# Mutating a Helical Minibinder against an AIG2-like Domain

The target was the gamma-glutamylcyclotransferase AIG2-like domain-containing protein from Bacteria. The site in question poses a mixed chemical problem. Greasy and aromatic side chains lie beside arginines, a lysine, a glutamate and a row of small polar residues, so a binder has to bury hydrophobic surface while giving each charge a suitable partner. The binder was a 91-residue helical minibinder.

Every structure and every binding outcome described here was computed from models of the two proteins together, not measured. Whether any of these designs really binds is unknown.

Target sequence: MKQYYLAYGSNLNLRQMEWRCPTAKAVGTAVIKDYELLFKGSKTGAYLTIEPKVGAEVPVAVWSVEPADEQRLDVYEGYPAFYYKAELDLPVRYFSGKTVARTAFVYIMHEERPLGLPSGSYVRTCLEGYRNFGFDESILLTALDNSRRVANESG

Starting binder sequence: GKSEAEIASEAMIEVLKAVLEESSGIDPQDVKFLDFLYERAEKYAESPENVFTPEVLDEYEEAIRNMKNLDPEKKALILELIERFRKILEQ

Structure prediction before any mutation:
Amino acid sequence: MKQYYLAYGSNLNLRQMEWRCPTAKAVGTAVIKDYELLFKGSKTGAYLTIEPKVGAEVPVAVWSVEPADEQRLDVYEGYPAFYYKAELDLPVRYFSGKTVARTAFVYIMHEERPLGLPSGSYVRTCLEGYRNFGFDESILLTALDNSRRVANESG
Amino acid sequence: GKSEAEIASEAMIEVLKAVLEESSGIDPQDVKFLDFLYERAEKYAESPENVFTPEVLDEYEEAIRNMKNLDPEKKALILELIERFRKILEQ
Repeated sequence: MKQYYLAYGSNLNLRQMEWRCPTAKAVGTAVIKDYELLFKGSKTGAYLTIEPKVGAEVPVAVWSVEPADEQRLDVYEGYPAFYYKAELDLPVRYFSGKTVARTAFVYIMHEERPLGLPSGSYVRTCLEGYRNFGFDESILLTALDNSRRVANESG
Repeated sequence: GKSEAEIASEAMIEVLKAVLEESSGIDPQDVKFLDFLYERAEKYAESPENVFTPEVLDEYEEAIRNMKNLDPEKKALILELIERFRKILEQ
């Protein structure tokens, strides 16, 4: 049975998704309301996640995935140790033009992980994804600025 | 001495450090997975229980085999170490 998956990071990259999840199909976009985008991780790297924040929004690509696709995503996301899964109900704006409410899953990094500075390569990959979907790039740049601000305050 | 799990985990940590230090050309999502695997290897060395299953090791093996631009000697070593983890779990 097919599931809906919400991508807000490097899985906005269509070529990468085709290779890793060959039966997955991008079907549209959605907006996760009252969540903010953040770079978090470990001492060795930082990657995108989302956390609740009233008034913020995170744009997402919506993928139709098969169970085997989800299993592959679980591996690459380090589920459940690195990211956990949550289900959200939200309107999906299909590329066909229809908007339909769907239940979809999203990977969220465990909140105790600290803000961190991502590599230039990771940021570039995510920006390419934003451009491909016409998302507001300032959302991604704000997440980067937040990590830079926290790094400066620590340092 | 060190257990088989500790020896294999320390070898995996060493090879993953080397890969992460020279990860240019590796797709960023693959680097993210290697960073995660590094963390799991550290946890396995400290407390082997419930870190790996045979099924998850099969999935890690597939991910490593499909990784582009990973140095072939490092890829072979990581795959060998995944097989050692599998054998330890099956005993």

In the starting model, the binder's helix 2 and the loop just before it carried most of the interface. D27 and D30 paired with target R20, K32 with E77, and E39 with R113. F33 lay against V75 and Y76, F36 against G78 and F82, and P28 against S121 and Y122. Helix 3 added E59, Y60, E62 and A63 around Q71, R72, V75 and Y76, and K68, in a loop, covered W19. This design was the first reference.

## F36K + R40Y

Applied to this binder, F36K + R40Y was predicted to be strongly detrimental to binding the target. Both positions are on helix 2. F36 had rested on target G78 and F82, while R40 made only slight contact with A81. The mutant's model gave no reliable placement for either new side chain. A likely factor is that lysine put a charge where a greasy ring had been buried. The reference stayed as it was.

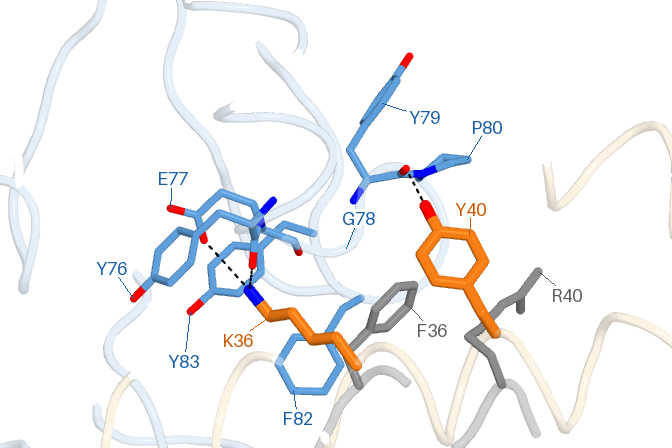
Close-up of F36K + R40Y, with the old side chains in gray, the new ones in orange and target residues, including G78 and F82, in blue. Dashes in these pictures mark polar contacts in a single prediction; the description keeps to bonds found in a majority of the models.

## D27G + F33W

The next mutant evaluated was D27G + F33W, and it was predicted to bind far more weakly than the reference. D27, in the loop before helix 2, had hydrogen-bonded to target Q16 and formed a salt bridge with R20. F33, on helix 2, had lain against V75 and Y76. Neither replacement could be placed with confidence, but glycine has no side chain with which to answer R20, which probably cost something. The reference was kept.

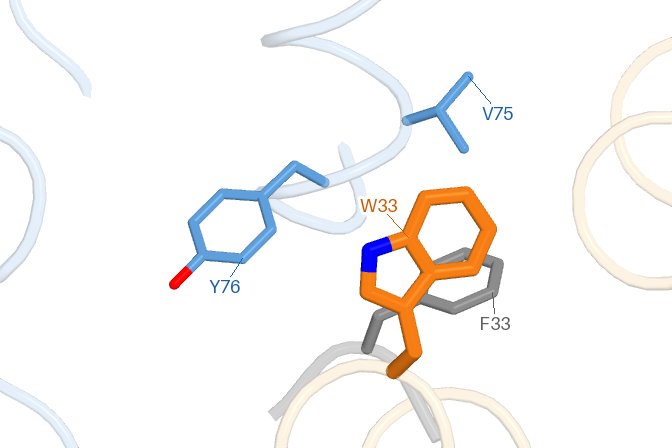
Close-up of F33W beside target residues V75 and Y76.

## F36L + Y60K

The F36L + Y60K variant was predicted to bind the target less tightly than the reference, by a clear margin. F36 had covered target G78 and F82 from helix 2, and Y60 had touched V75 from helix 3. The new contacts could not be read from an uncertain model. Lysine is a poor match for the hydrophobic V75, which may be part of the reason; the share owed to leucine, which is greasy but not aromatic, is unknown. The reference did not change.

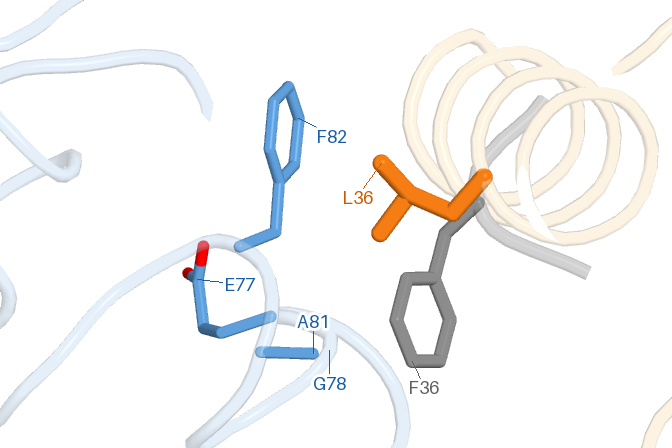
Close-up of F36L with target residues E77, G78, A81 and F82.

## D30Q + A63I

Applied to this binder, D30Q + A63I was predicted to be detrimental to binding, again clearly. On helix 2, D30 had held a salt bridge with target R20; Q30 made only marginal contact with W19 and Y76. On helix 3, I63 kept the contact A63 had made with Y76 and added V75. The extra greasy contact evidently did not make up the difference, and the likeliest loss is the charge pairing, since glutamine is neutral. The earlier reference was retained.

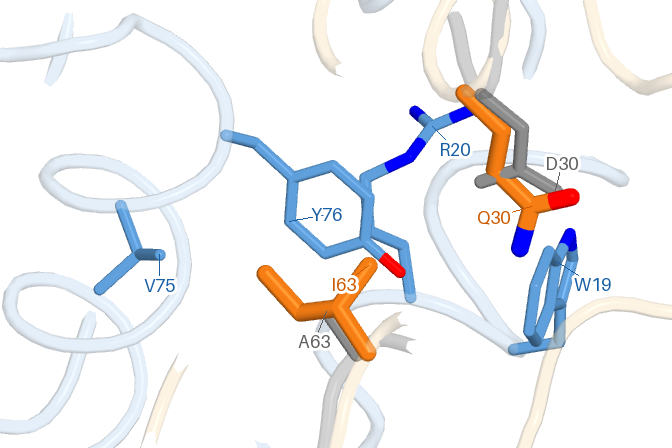
Close-up of D30Q and A63I with target residues W19, R20, V75 and Y76.

## P28L + E62G

P28L + E62G was evaluated next, and the model predicted much weaker binding than the reference. P28, at the start of helix 2, had sat against target S121 and Y122, and E62, on helix 3, had paired with R72. The mutant's interface was not resolved well enough to show what took their place. Glycine cannot form the salt bridge to R72, a plausible contributor, though the effect of leucine cannot be separated from it. The reference carried on unchanged.

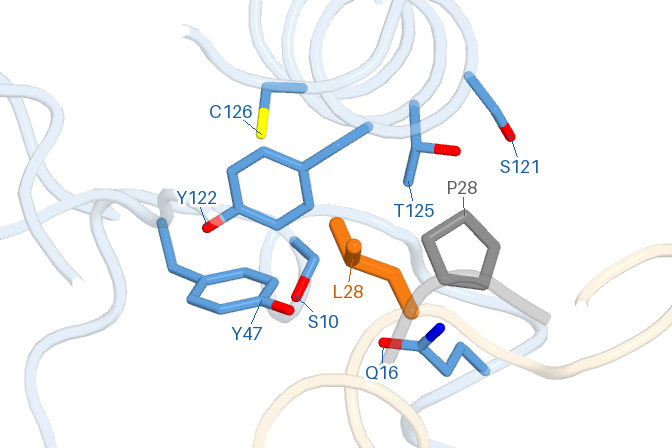
Close-up of P28L, laid onto the earlier design's pose, with target residues including S121, Y122 and T125.

## P28T + F33W

The P28T + F33W variant was predicted to bind the target far less tightly than the reference. P28 had contacted target S121 and Y122, and F33 had contacted V75 and Y76. The modelled complex left both substituted positions unsettled. Tryptophan is aromatic like phenylalanine but larger, so it may have been too bulky here; threonine's part is unresolved. The reference remained in place.

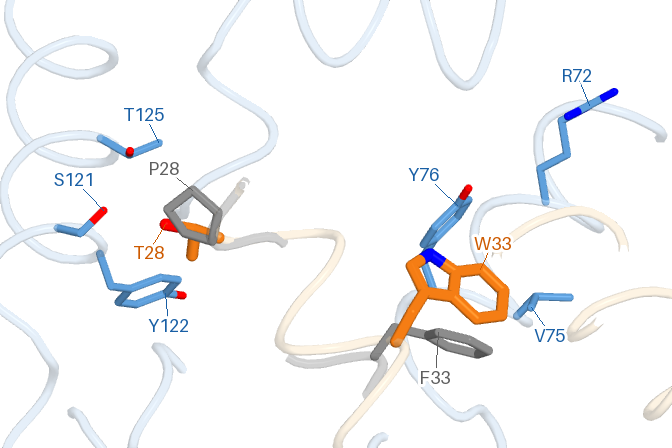
Close-up of P28T + F33W, laid onto the earlier design's pose, with target residues including V75, Y76, S121 and Y122.

## E59Q + K68R

Applied to this binder, E59Q + K68R was predicted to be beneficial for binding the target, by a clear margin. On helix 3, E59 had hydrogen-bonded to target Q71 and lain against V75; Q59 kept only the V75 contact. In the loop that follows, R68 covered W19 just as K68 had. These contacts do not explain the gain, because one was lost and none was added. Both substitutions were carried forward, making this mutant the new reference.

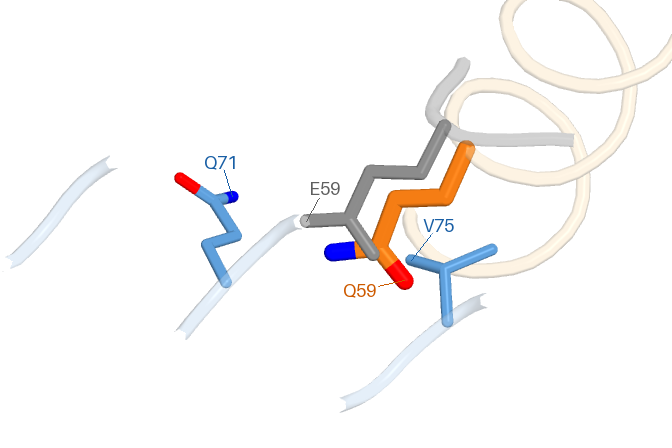
Close-up of E59Q with target residues Q71 and V75.

## Y38N + R68Y

The Y38N + R68Y mutant was evaluated against the new reference, and its predicted binding was far weaker. Y38, on helix 2, had only brushed target T44, while R68 had lain over W19. Neither new side chain settled into a dependable position. R68Y removed a positive charge and Y38N an aromatic ring, but with no trustworthy contacts to compare, the cause stays open. The reference with Q59 and R68 was kept.

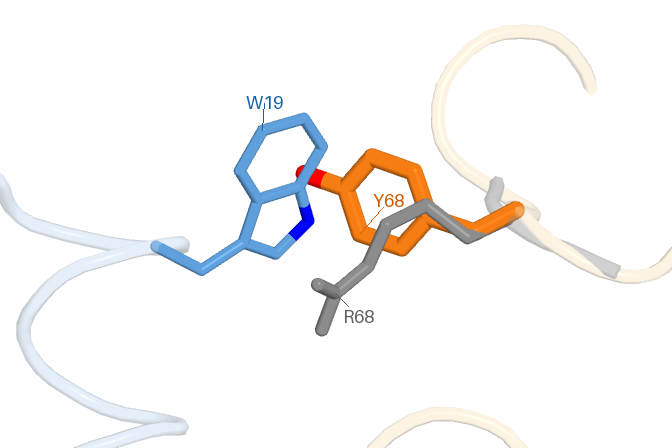
Close-up of R68Y, laid onto the earlier design's pose, with target residue W19.

## D35S + A63V

The D35S + A63V variant was predicted to bind the target about as tightly as the reference. On helix 2, D35 had hydrogen-bonded to target S42, T44 and Y47 and to the backbone of G45, and had also lain against Y47. S35, a smaller side chain, kept a hydrogen bond to Y47 and touched T44. V63, on helix 3, held the Y76 contact made by A63, and the binder's E39 gained a hydrogen bond to S42. That new bond may have offset part of what D35 gave up. With no predicted gain, neither substitution was adopted.

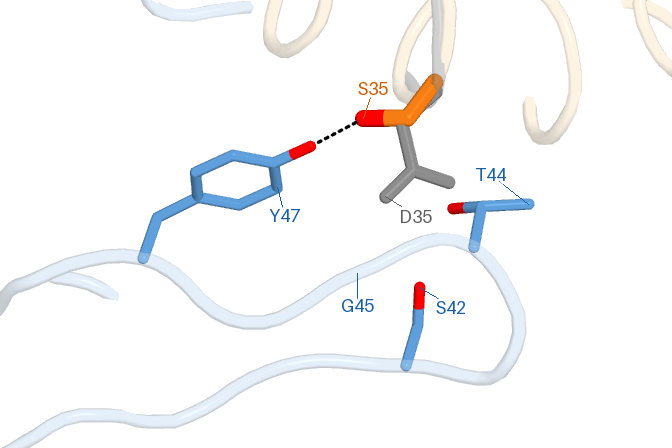
Close-up of D35S with target residues S42, T44, G45 and Y47.

## K32Y + E42W

Applied to this binder, K32Y + E42W was predicted to be severely detrimental to binding. Both residues are on helix 2. K32 had formed a salt bridge with target E77, hydrogen-bonded to Y83 and lain along Y47 and Y83; E42 had paired with K43. The mutant's own contacts were too uncertain to describe. Both substitutions replaced a charged side chain with a neutral aromatic one, which probably left E77 and K43 without partners. The reference stood.

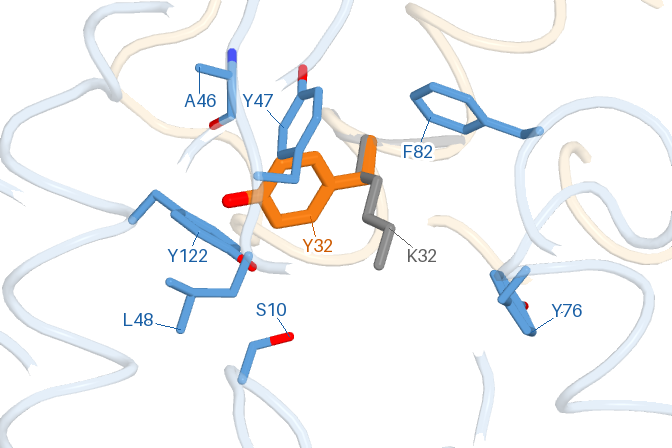
Close-up of K32Y, laid onto the earlier design's pose, with target residues including Y47, Y76 and F82.

## P28S + F36N

P28S + F36N came next, and this mutant was predicted to bind much more weakly than the reference. S28 still met target S121 but lost Y122. N36 kept G78 and F82, lost A81, and hydrogen-bonded to the backbone of Y76. Elsewhere, binder D30 lost its salt bridge with R20, A63 lost Y76, and K32 exchanged Y83 for Y76, while R40 gained a hydrogen bond to the backbone of Y79. Asparagine is polar and smaller than phenylalanine, so it probably covered this greasy patch less well. The reference was not replaced.

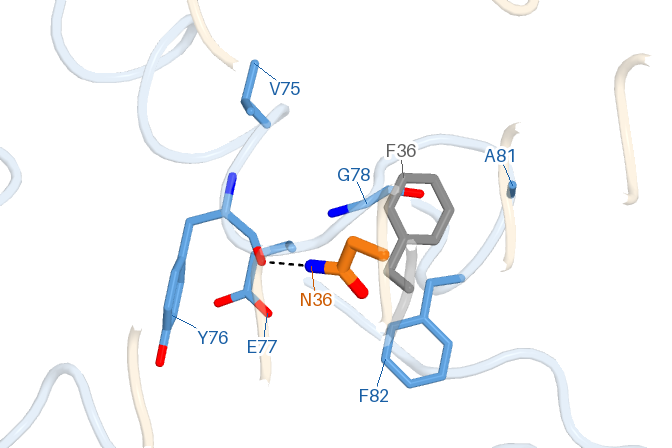
Close-up of F36N with target residues including Y76, G78, A81 and F82.

## Y60F + R68K

The Y60F + R68K variant was predicted to bind the target far less tightly than the reference. Y60, on helix 3, had made slight contact with target V75, and F60 made no lasting contact at all. K68 still covered W19, as R68 had, and binder F36 gained a contact with Y83. Changes this small do not account for so large a predicted drop. The reference kept Y60 and R68.

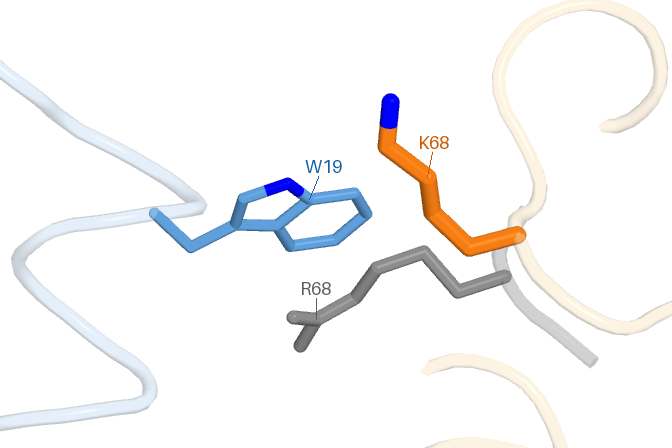
Close-up of R68K with target residue W19.

## K32L + F33V

Applied to this binder, K32L + F33V was predicted to be highly detrimental to binding the target. These neighbors on helix 2 had done different jobs: K32 paired with target E77 and contacted Y47 and Y83, while F33 covered V75 and Y76. The model did not fix either replacement securely. Leucine cannot pair with E77, and that loss of charge is a reasonable partial explanation. The reference was left alone.

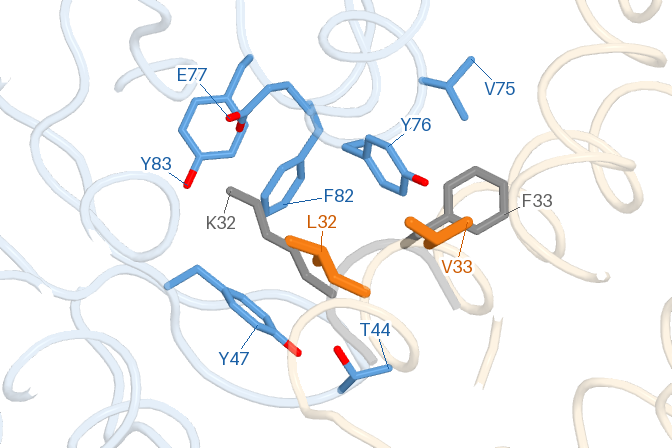
Close-up of K32L + F33V with target residues including Y47, V75, Y76, E77 and Y83.

## D27N + F33L

D27N + F33L was then evaluated, and its predicted binding was clearly weaker than the reference's. D27 touched target Q16 only lightly in this comparison, and N27 lightly touched Q16 and R20. L33 stayed against V75 and Y76, as F33 had. Binder F36 gained E77, while D35 lost its packing against Y47. Since the V75 and Y76 contacts survived, the loss may reflect leucine's lack of an aromatic ring, though asparagine's missing charge could matter too. The reference was unchanged.

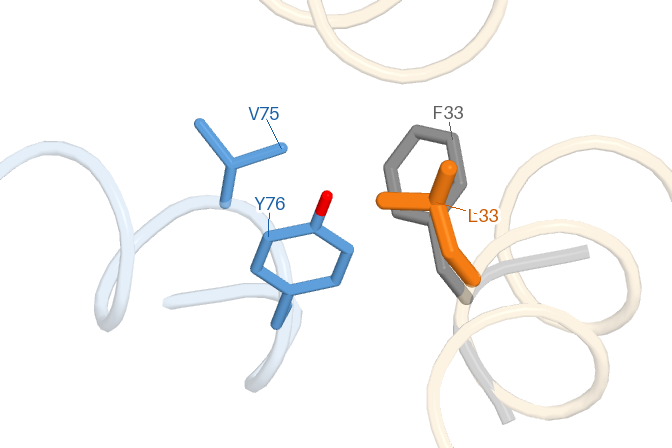
Close-up of F33L with target residues V75 and Y76.

## P28L + E39R

The P28L + E39R variant was predicted to bind the target far less tightly than the reference. L28 kept target S121 but exchanged Y122 for T125. On helix 2, E39 had formed a salt bridge with R113; R39 hydrogen-bonded to S42 and lay against S42 and F82, but was left close to R113. Two positive charges repel, which probably outweighed the new contacts. The reference was retained.

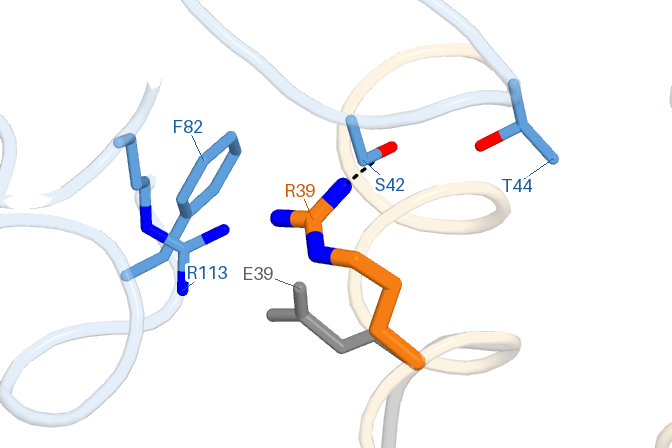
Close-up of E39R with target residues S42, T44, F82 and R113.

## V56K + A63V

Applied to this binder, V56K + A63V was predicted to be beneficial for binding the target, by a clear margin. Both residues are on helix 3. Position 56 had no lasting contact with the target before or after the substitution, and V63 stayed on target Y76 as A63 had. The listed contacts therefore do not explain the improvement, and neither substitution can be credited alone. Both were carried forward.

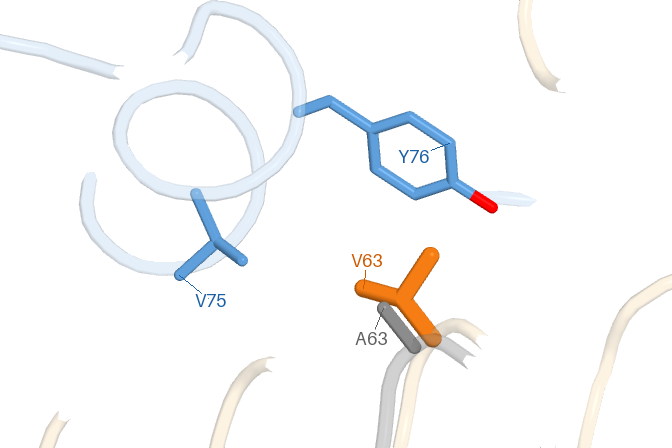
Close-up of A63V with target residues V75 and Y76.

## The final design

The last reference was the best design overall. It carried V56K, E59Q, A63V and K68R, and was predicted to bind far better than the starting binder. Its modelled interface was confident and kept the main helix 2 contacts of the start.

Final binder sequence: GKSEAEIASEAMIEVLKAVLEESSGIDPQDVKFLDFLYERAEKYAESPENVFTPEKLDQYEEVIRNMRNLDPEKKALILELIERFRKILEQ

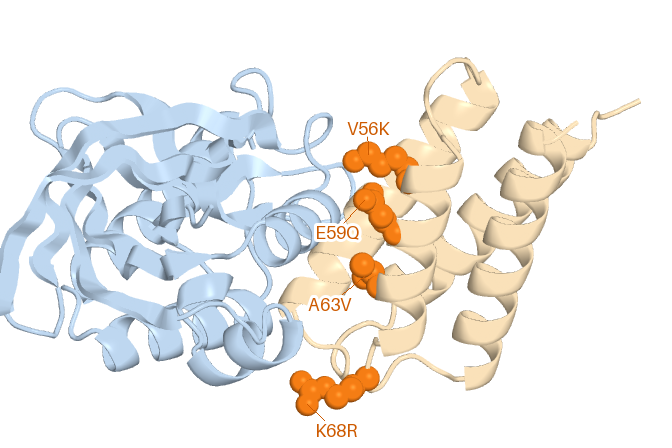
The whole final complex, with the target in pale blue, the binder in pale orange and the side chains that differ from the start as orange spheres.

## What this target wants from a binder

The predictions favor a helix 2 that matches charge with charge. Acids at D27 and D30 suit target R20, E39 suits R113, E42 suits K43, and the base K32 suits E77. Neutral replacements at 27, 30, 32 and 42, and a reversed charge at 39, all appeared in weaker mutants, though always beside a second substitution. D35 looked more tolerant: serine there, together with A63V, was predicted to be neutral.

Between those charges, the predictions favor phenylalanine at 33, against V75 and Y76, and at 36, against G78 and F82. Tryptophan, leucine and valine at 33, and lysine, leucine and asparagine at 36, all came in losing pairs. Proline at 28, against S121 and Y122, is also best kept, since leucine, threonine and serine fared no better there.

On helix 3, a modest greasy residue at 63 suits Y76: valine appeared in a neutral pair and a favorable one. Y60 is best left alone, as lysine and phenylalanine both sat in weaker mutants. Arginine at 68 was part of a gain, and the pairs that replaced it lost, but its own effect was never isolated. The same caution applies to Q59 and K56.

The things to avoid are stranding a target charge, placing like charges together, and trading the phenylalanines for polar or differently sized side chains.